Designing a minibinder against the carrier domain of nonribosomal peptide synthetase 7

The target was the carrier domain of nonribosomal peptide synthetase 7 from Gibberella zeae.

Target sequence: TESEYITRTLWAAVLGVDADRIDRHDNFFDIGGDSIIAMKLVAAAKVKGFQIRVLDIFENPVLFKMAVVAQHQT

Starting binder: PSFKELVEEQVRIYEEHGDIKKFISAMLKLLGMAHKEPNESRRRRNYEILRTYALELAKKDKKEDIKLFVDLADDMLAEL

Predicted starting complex, target first:
């Protein structure tokens, strides 16, 4: 989906890995994420007009689940 | 303990031990608690407490991650 694609791209940017190497079932914290990188993910999403709250990352760390709770900003 | 006391404790722990990852993790947990507060005035006050303490710490300790947390707290306040 579009939301999943955007979320994967954001993960790739903040984790410093290729988006093609990220699986939709990967857990953000298992592939190198931490609290600091989670803050960077929120900031990166905002720049692209996408809202991911830091709480959403902790509650939904799996890529496809996180993509479901992410929201477009206007 | 009060929300303010919880925040003060985390700042004190960071100032003593210097563990930036533990500090940010704790502050993000507290931010989440503030976000869940249904009373708008108390929620605003809790966000302001987080922002104020983090901002003061950022002035003394030039860690980029603390500044980033301040930005997140500012975002929460702007949504009110």
């Amino acid at each position: 989906t579009e939301s999943e694609y955007i979320t994967r791209t954001l993960w790739a940017a903040v984790l410093g890995v290729d988006a093609d190497r990220i699986d939709r079932h990967d857990n953000f914290f298992d592939i190198g994420g931490d609290s600091i990188i989670a803050m960077k993910l929120v900031a990166a999403a905002k720049v692209k007009g996408f809202q991911i709250r830091v709480l959403d990352i902790f509650e939904n760390p799996v890529l496809f689940k996180m993509a479901v709770v992410a929201q477009h900003q206007t | 303990p009060s929300f303010k006391e919880l925040v003060e404790e985390q700042v004190r722990i960071y100032e003593e031990h210097g563990d930036i990852k533990k500090f940010i993790s704790a502050m993000l947990k507290l931010l989440g608690m503030a976000h869940k507060e249904p009373n708008e005035s108390r929620r605003r006050r809790n966000y302001e407490i987080l922002r104020t303490y983090a901002l003061e710490l950022a002035k003394k300790d030039k860690k980029e991650d603390i500044k980033l947390f301040v930005d997140l707290a500012d975002d929460m306040l702007a949504e009110l």

All structures and binding changes here were computed, not measured.

1. The first mutant combined H35Y in binder helix 2 with F69Y in helix 4. His35 had rested against the target's Leu55, and Phe69 against its Met39. Predicted binding was about the same, so the starting design stayed. Both tyrosines kept those contacts, and Tyr35 also hydrogen-bonded to target Arg53, for no net benefit.

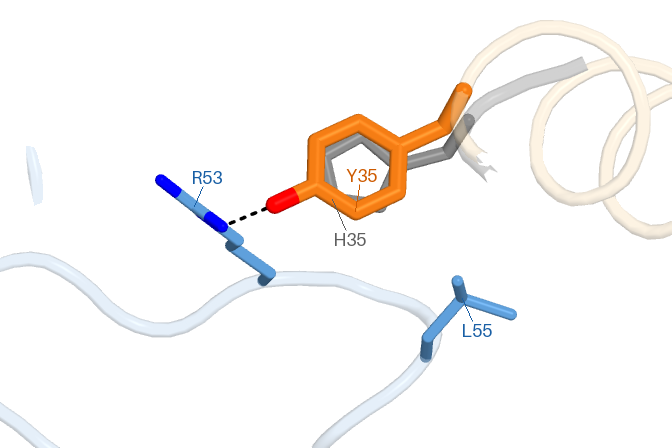
H35Y beside target Arg53 and Leu55, with the old side chain gray, the new one orange and target residues blue. Here and below, any dashes link polar atoms that lie close in one sampled model; the description keeps to bonds found in a majority of the models.

2. L72M and E79R both changed helix 4, where Leu72 had touched target Met39 and Val42, and Glu79 had hydrogen-bonded to target Gln51. The mutant ranked level with the start and was dropped. Met72 reached target Met39 and Val54, while Arg79 sat near the like charge of target Arg53. The swaps may each have mattered little, or may have offset one another.

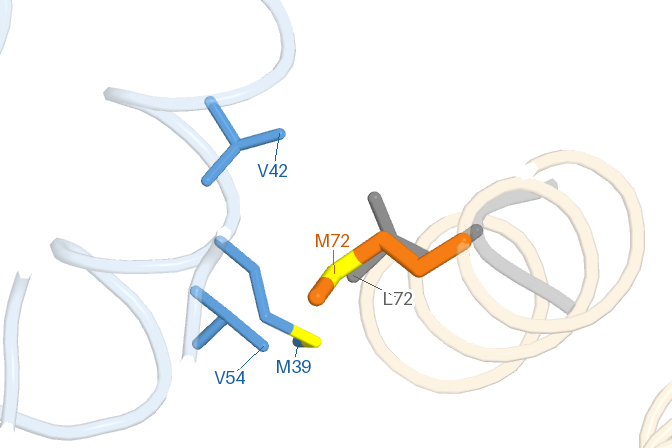
L72M with target Met39, Val42 and Val54.

3. Next came K21Y and L28P in helix 2. Lys21 had formed a salt bridge with target Asp34 and touched Ile36, while Leu28 had nestled among target Ser35, Met39, Val54 and Phe58. The predicted effect was negative. The binder could no longer be placed reliably, plausibly because proline disrupts helices, though tyrosine's lack of a positive charge could also have contributed.

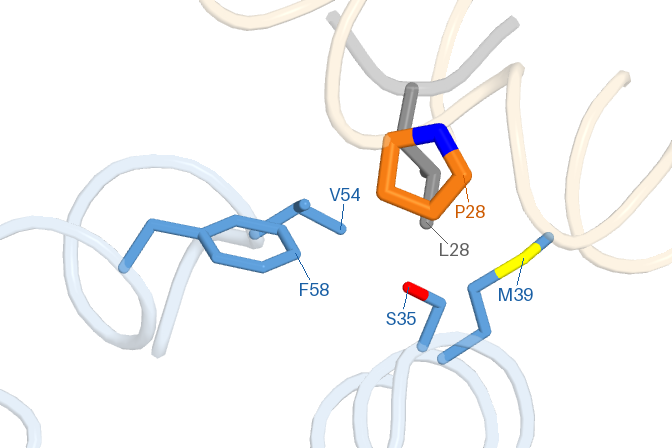
L28P with target Ser35, Met39, Val54 and Phe58.

4. G32A in helix 2 was paired with L72I. Gly32 had only grazed target Leu55, and Leu72 had lain against target Met39 and Val42. This mutant outperformed the start in silico and became the best design so far. Ala32 still only grazed Leu55, while Ile72 kept Met39 and traded Val42 for target Val54. Alanine may have steadied the helix, or isoleucine's branching may have suited this hydrophobic patch, but neither swap was tested alone.

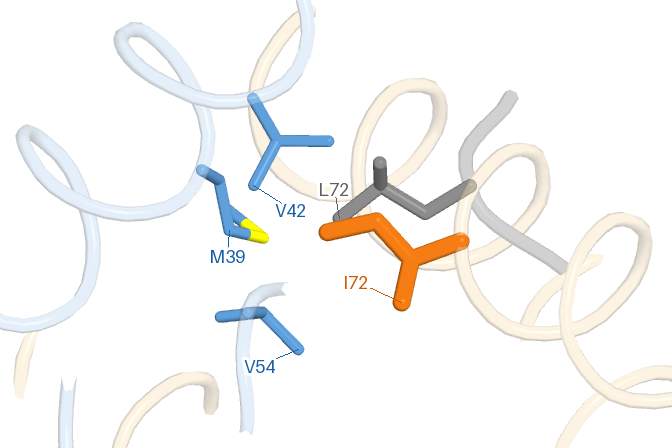
L72I with target Met39, Val42 and Val54.

5. L28V and F69L shrank two hydrophobic side chains. In the best design so far, Leu28 touched target Ser35, Val54 and Phe58, and Phe69 touched target Met39. Predicted binding was weaker. Val28 met Met39 and Phe58 but missed Ser35 and Val54, and Leu69 stayed on Met39. The smaller pair probably filled the interface less completely.

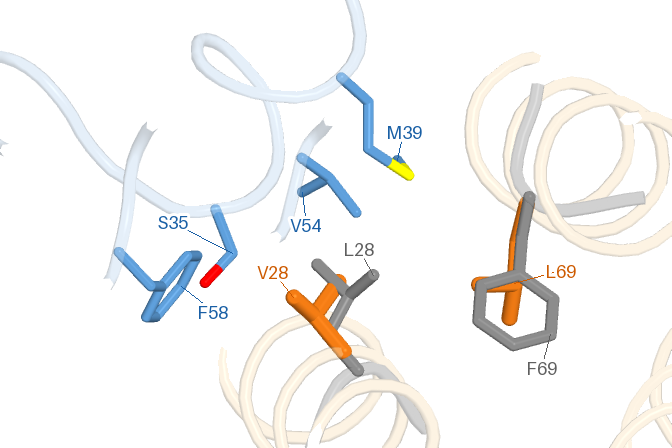
L28V and F69L with target Ser35, Met39, Val54 and Phe58.

6. S25D in helix 2 came with D61Y in helix 3. Ser25 had just brushed target Ser35, and Asp61 had no consistent target partner. The mutant ranked better, and both swaps were carried forward. Asp25 hydrogen-bonded to Ser35, whereas Tyr61 made no lasting contact. A carboxylate is a good acceptor for a serine hydroxyl, which offers an explanation, although an indirect contribution from Tyr61 could not be excluded.

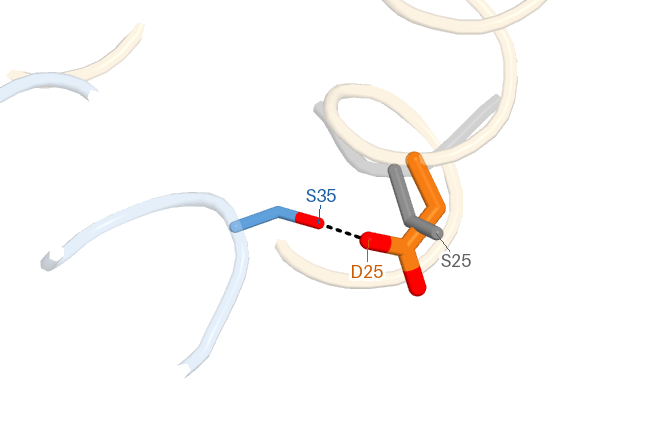
S25D with target Ser35.

7. H35M and E79K followed. His35 had touched target Leu55, and Glu79 by now had a salt bridge to target Arg53 as well as its hydrogen bond to Gln51. The predicted effect was strongly negative. Met35 contacted Arg53 and Leu55, but Lys79 only skimmed target Gln51 and Gln73. Binder Leu28 gained contact with target Met39, and binder Lys36 formed a salt bridge with target Glu59, without rescuing the design. Reversing the charge near Arg53 was a likely cost, though Met35 may have shared the blame.

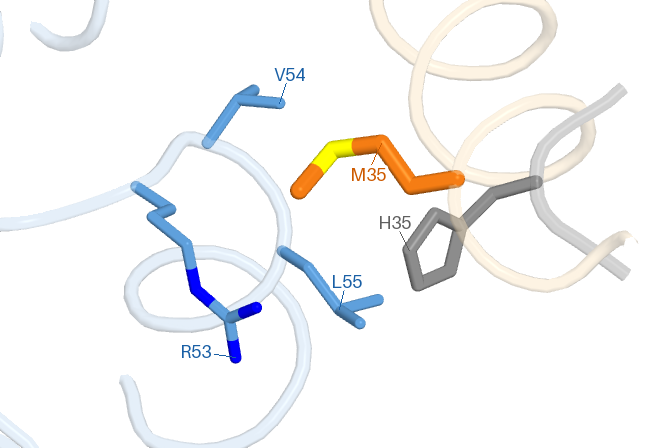
H35M with target Arg53, Val54 and Leu55.

8. L68E and I72F altered neighboring turns of helix 4. Leu68 had leaned on target Met39 and Lys40, and Ile72 on target Met39 and Val54. The mutant ranked far worse. No dependable bound arrangement emerged. Burying a charge against Met39, crowding the patch with an aromatic ring, or both could have been responsible.

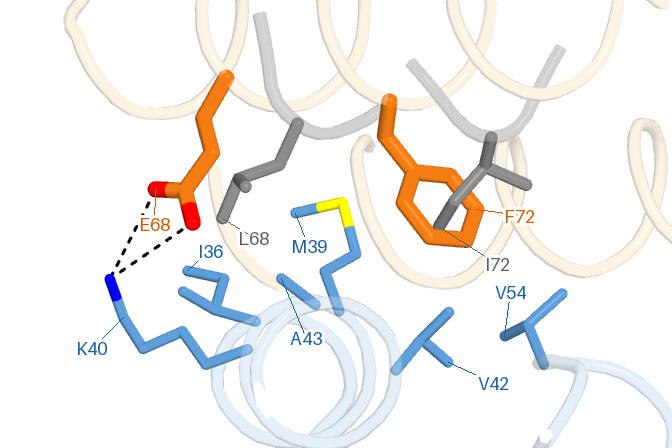
I72F and L68E with target Ile36, Met39, Lys40, Val42, Ala43 and Val54.

9. E8Q neutralized a helix 1 glutamate that had no regular contact with the target. Predicted binding was essentially unchanged, and the swap was not kept. Gln8 found no partner either, suggesting that this charge mattered little to the interface.

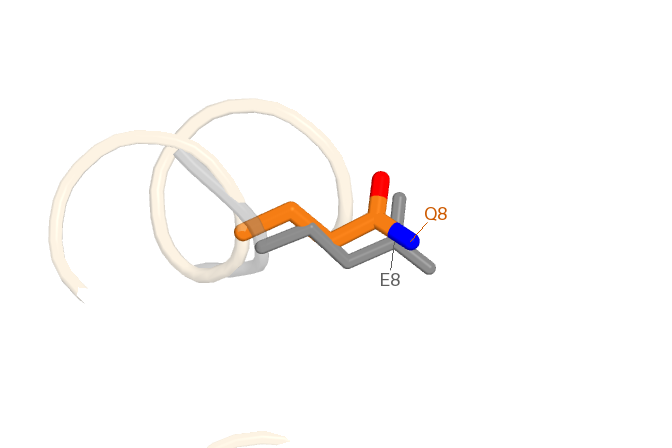
E8Q, with no target residue close enough to be drawn.

10. K63S replaced a binder loop lysine that had no persistent target contact. The predicted effect was positive, making this the best design so far. Ser63 did not engage the target either, but binder Ile20 now touched target Ile36. The new loop residue may have let the helices settle differently, though its own contacts did not explain the gain.

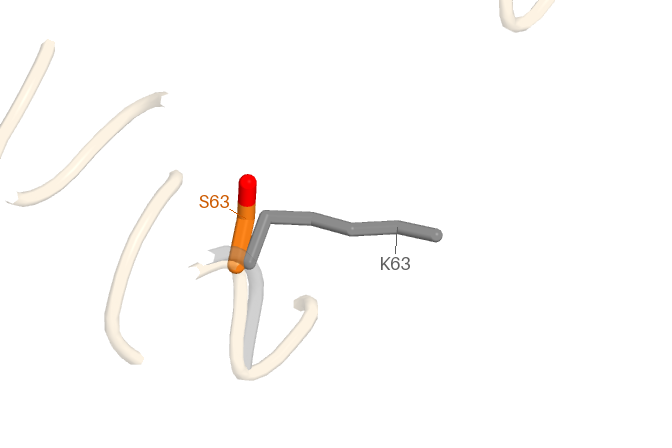
K63S, with no target residue near enough to show.

11. D65Q and I72V were made together in helix 4. Asp65 had lain against target Ile36, and Ile72 against target Met39 and Val54. This pair underperformed the best design so far in silico. Both new residues kept the same partners, so the contacts gave no clear reason. Valine's smaller volume or the loss of aspartate's charge might have mattered.

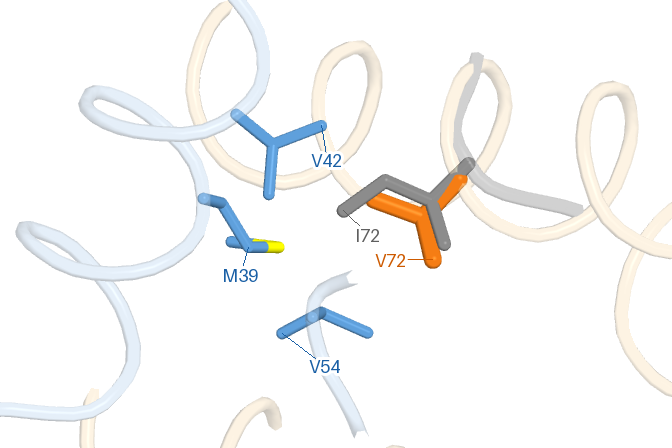
I72V with target Met39, Val42 and Val54.

12. T52S in helix 3 and K67Q in helix 4 changed two residues without stable target contacts. The ranking hardly moved, and neither was retained. Ser52 and Gln67 also stayed out of the interface, which probably explained the tolerance.

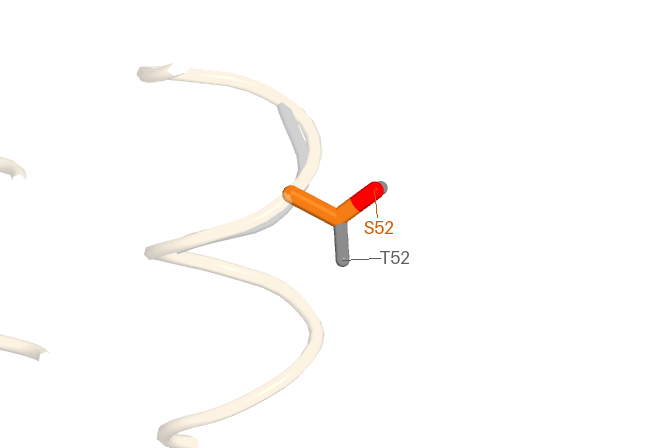
T52S, with no target residue close enough to appear.

13. A32G restored the original glycine, alongside I72N. Ala32 had lightly touched target Leu55, and Ile72 had covered target Met39 and Val54. Predicted binding came out weaker. Gly32 still grazed Leu55, Asn72 kept only Val54, and binder Met76 picked up target Arg53. A polar amide was probably a poor match for the hydrophobic patch, and glycine may also have loosened helix 2.

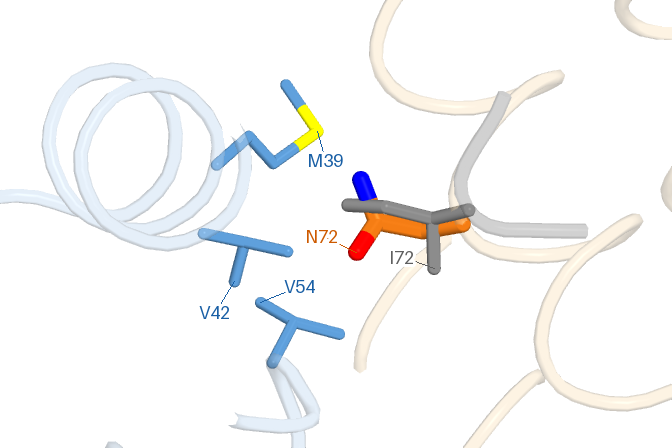
I72N with target Met39, Val42 and Val54.

14. I24Q in helix 2 was combined with D65F. Ile24 had fitted against target Ser35, Ile36 and Met39, and Asp65 had shared Ile36. The mutant underperformed badly in silico. Its position on the target was too uncertain to read contacts from. Glutamine may have spoiled a hydrophobic contact, or phenylalanine may have been too bulky beside Ile36.

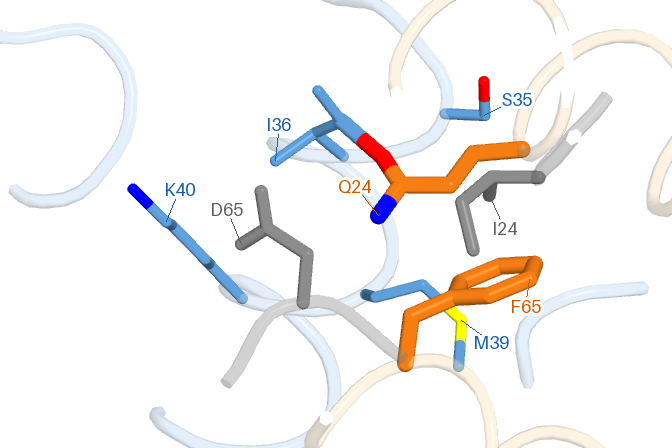
I24Q and D65F with target Ser35, Ile36, Met39 and Lys40.

15. L28V was then tried alone, replacing the leucine that touched target Ser35, Val54 and Phe58. It ranked worse. Val28 retained only Phe58, suggesting that this position needed leucine's reach, and perhaps its greater preference for helices. The swap could thus have accounted for the decline in mutant 5, leaving the effect of F69L unresolved.

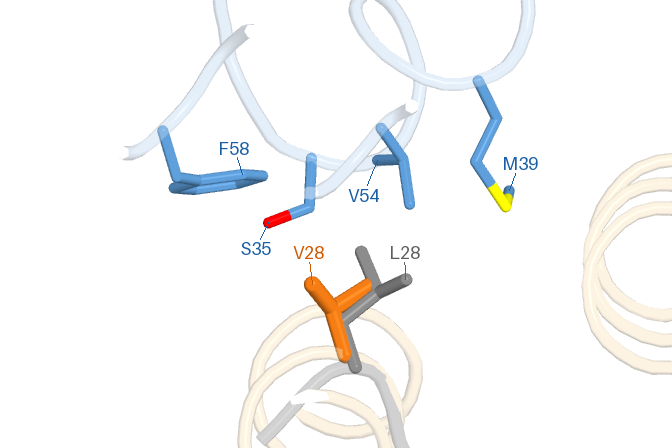
L28V with target Ser35, Met39, Val54 and Phe58.

16. I20V and I24Y changed two isoleucines in helix 2. Both had contacted target Ile36, and Ile24 had also met target Ser35 and Met39. Predicted binding was much weaker. No trustworthy placement was found. Tyrosine may have been too large or polar for the space Ile24 filled, while the shorter Val20 could have added to the loss.

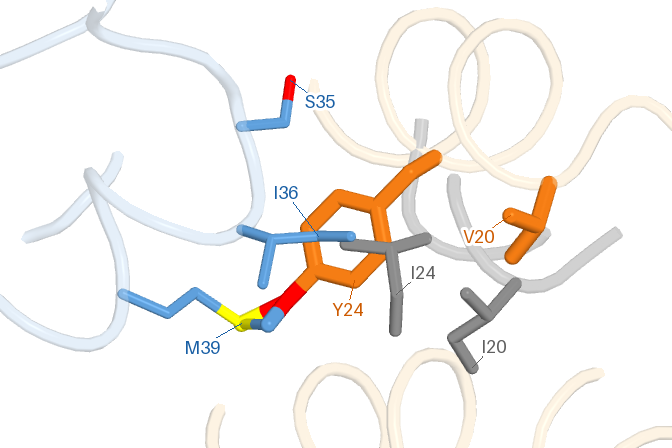
I24Y and I20V with target Ser35, Ile36 and Met39.

17. E79W alone replaced the glutamate that hydrogen-bonded to target Gln51 and formed a salt bridge with target Arg53. The predicted effect was large and negative. Trp79 lay against Arg53 but made neither polar interaction, so ring contact apparently could not substitute for them. This agreed with the mutant carrying E79K. E79R may have been tolerated earlier because the starting design had no salt bridge there to lose, or because L72M compensated.

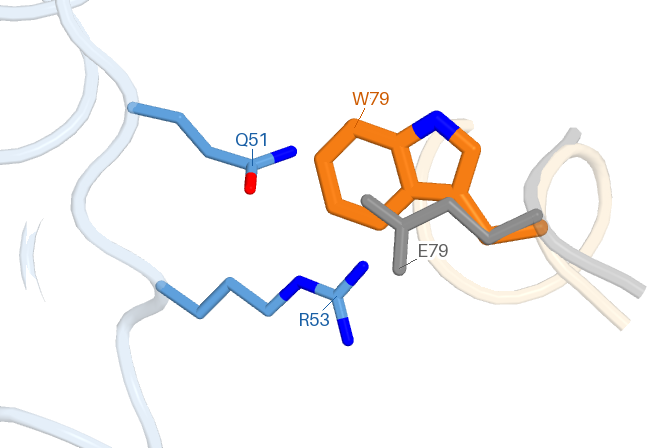
E79W with target Gln51 and Arg53.

The best design overall was mutant 10, carrying S25D, G32A, D61Y, K63S and L72I. It ranked far better than the start, and its interface was predicted with confidence.

Final binder: PSFKELVEEQVRIYEEHGDIKKFIDAMLKLLAMAHKEPNESRRRRNYEILRTYALELAKKYKSEDIKLFVDIADDMLAEL

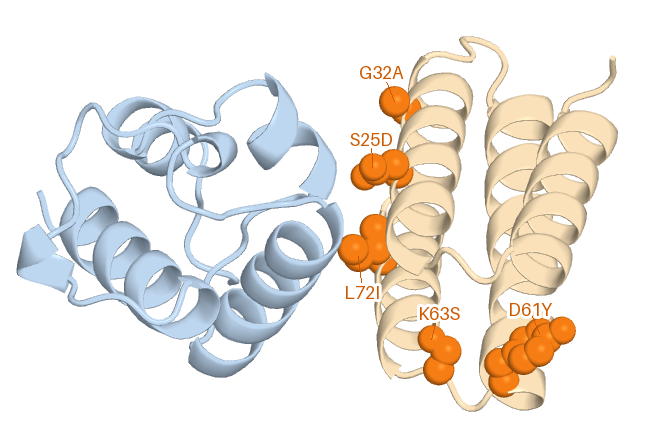
The final complex, with the target pale blue, the binder pale orange and side chains that differ from the start as orange spheres.

The predictions favored a binder whose helices 2 and 4 covered the target's Ile36, Met39, Val54 and Phe58 with hydrophobic side chains: Ile20, Ile24, Leu28, Leu68, Phe69 and Ile72. Size appeared to matter, most clearly at binder position 28, where leucine beat valine in a direct comparison. Paired swaps pointed less firmly to medium-sized aliphatic residues at 24, 68 and 72.

Around that core, the favored design matched the target's polar groups. Binder Lys21 paired with target Asp34, Asp25 with target Ser35, Asp75 with target Lys46 and, best supported, Glu79 with target Gln51 and Arg53. Binder His35 and Asp65 added contacts with target Leu55 and Ile36, respectively, and serine was preferred to lysine at loop position 63.

The predictions argued most directly against shortening binder Leu28 or giving up Glu79 once its salt bridge had formed. With the caution that these swaps came in pairs, they also disfavored proline within helix 2, a charge at 68, and polar or aromatic side chains at 24 and 72.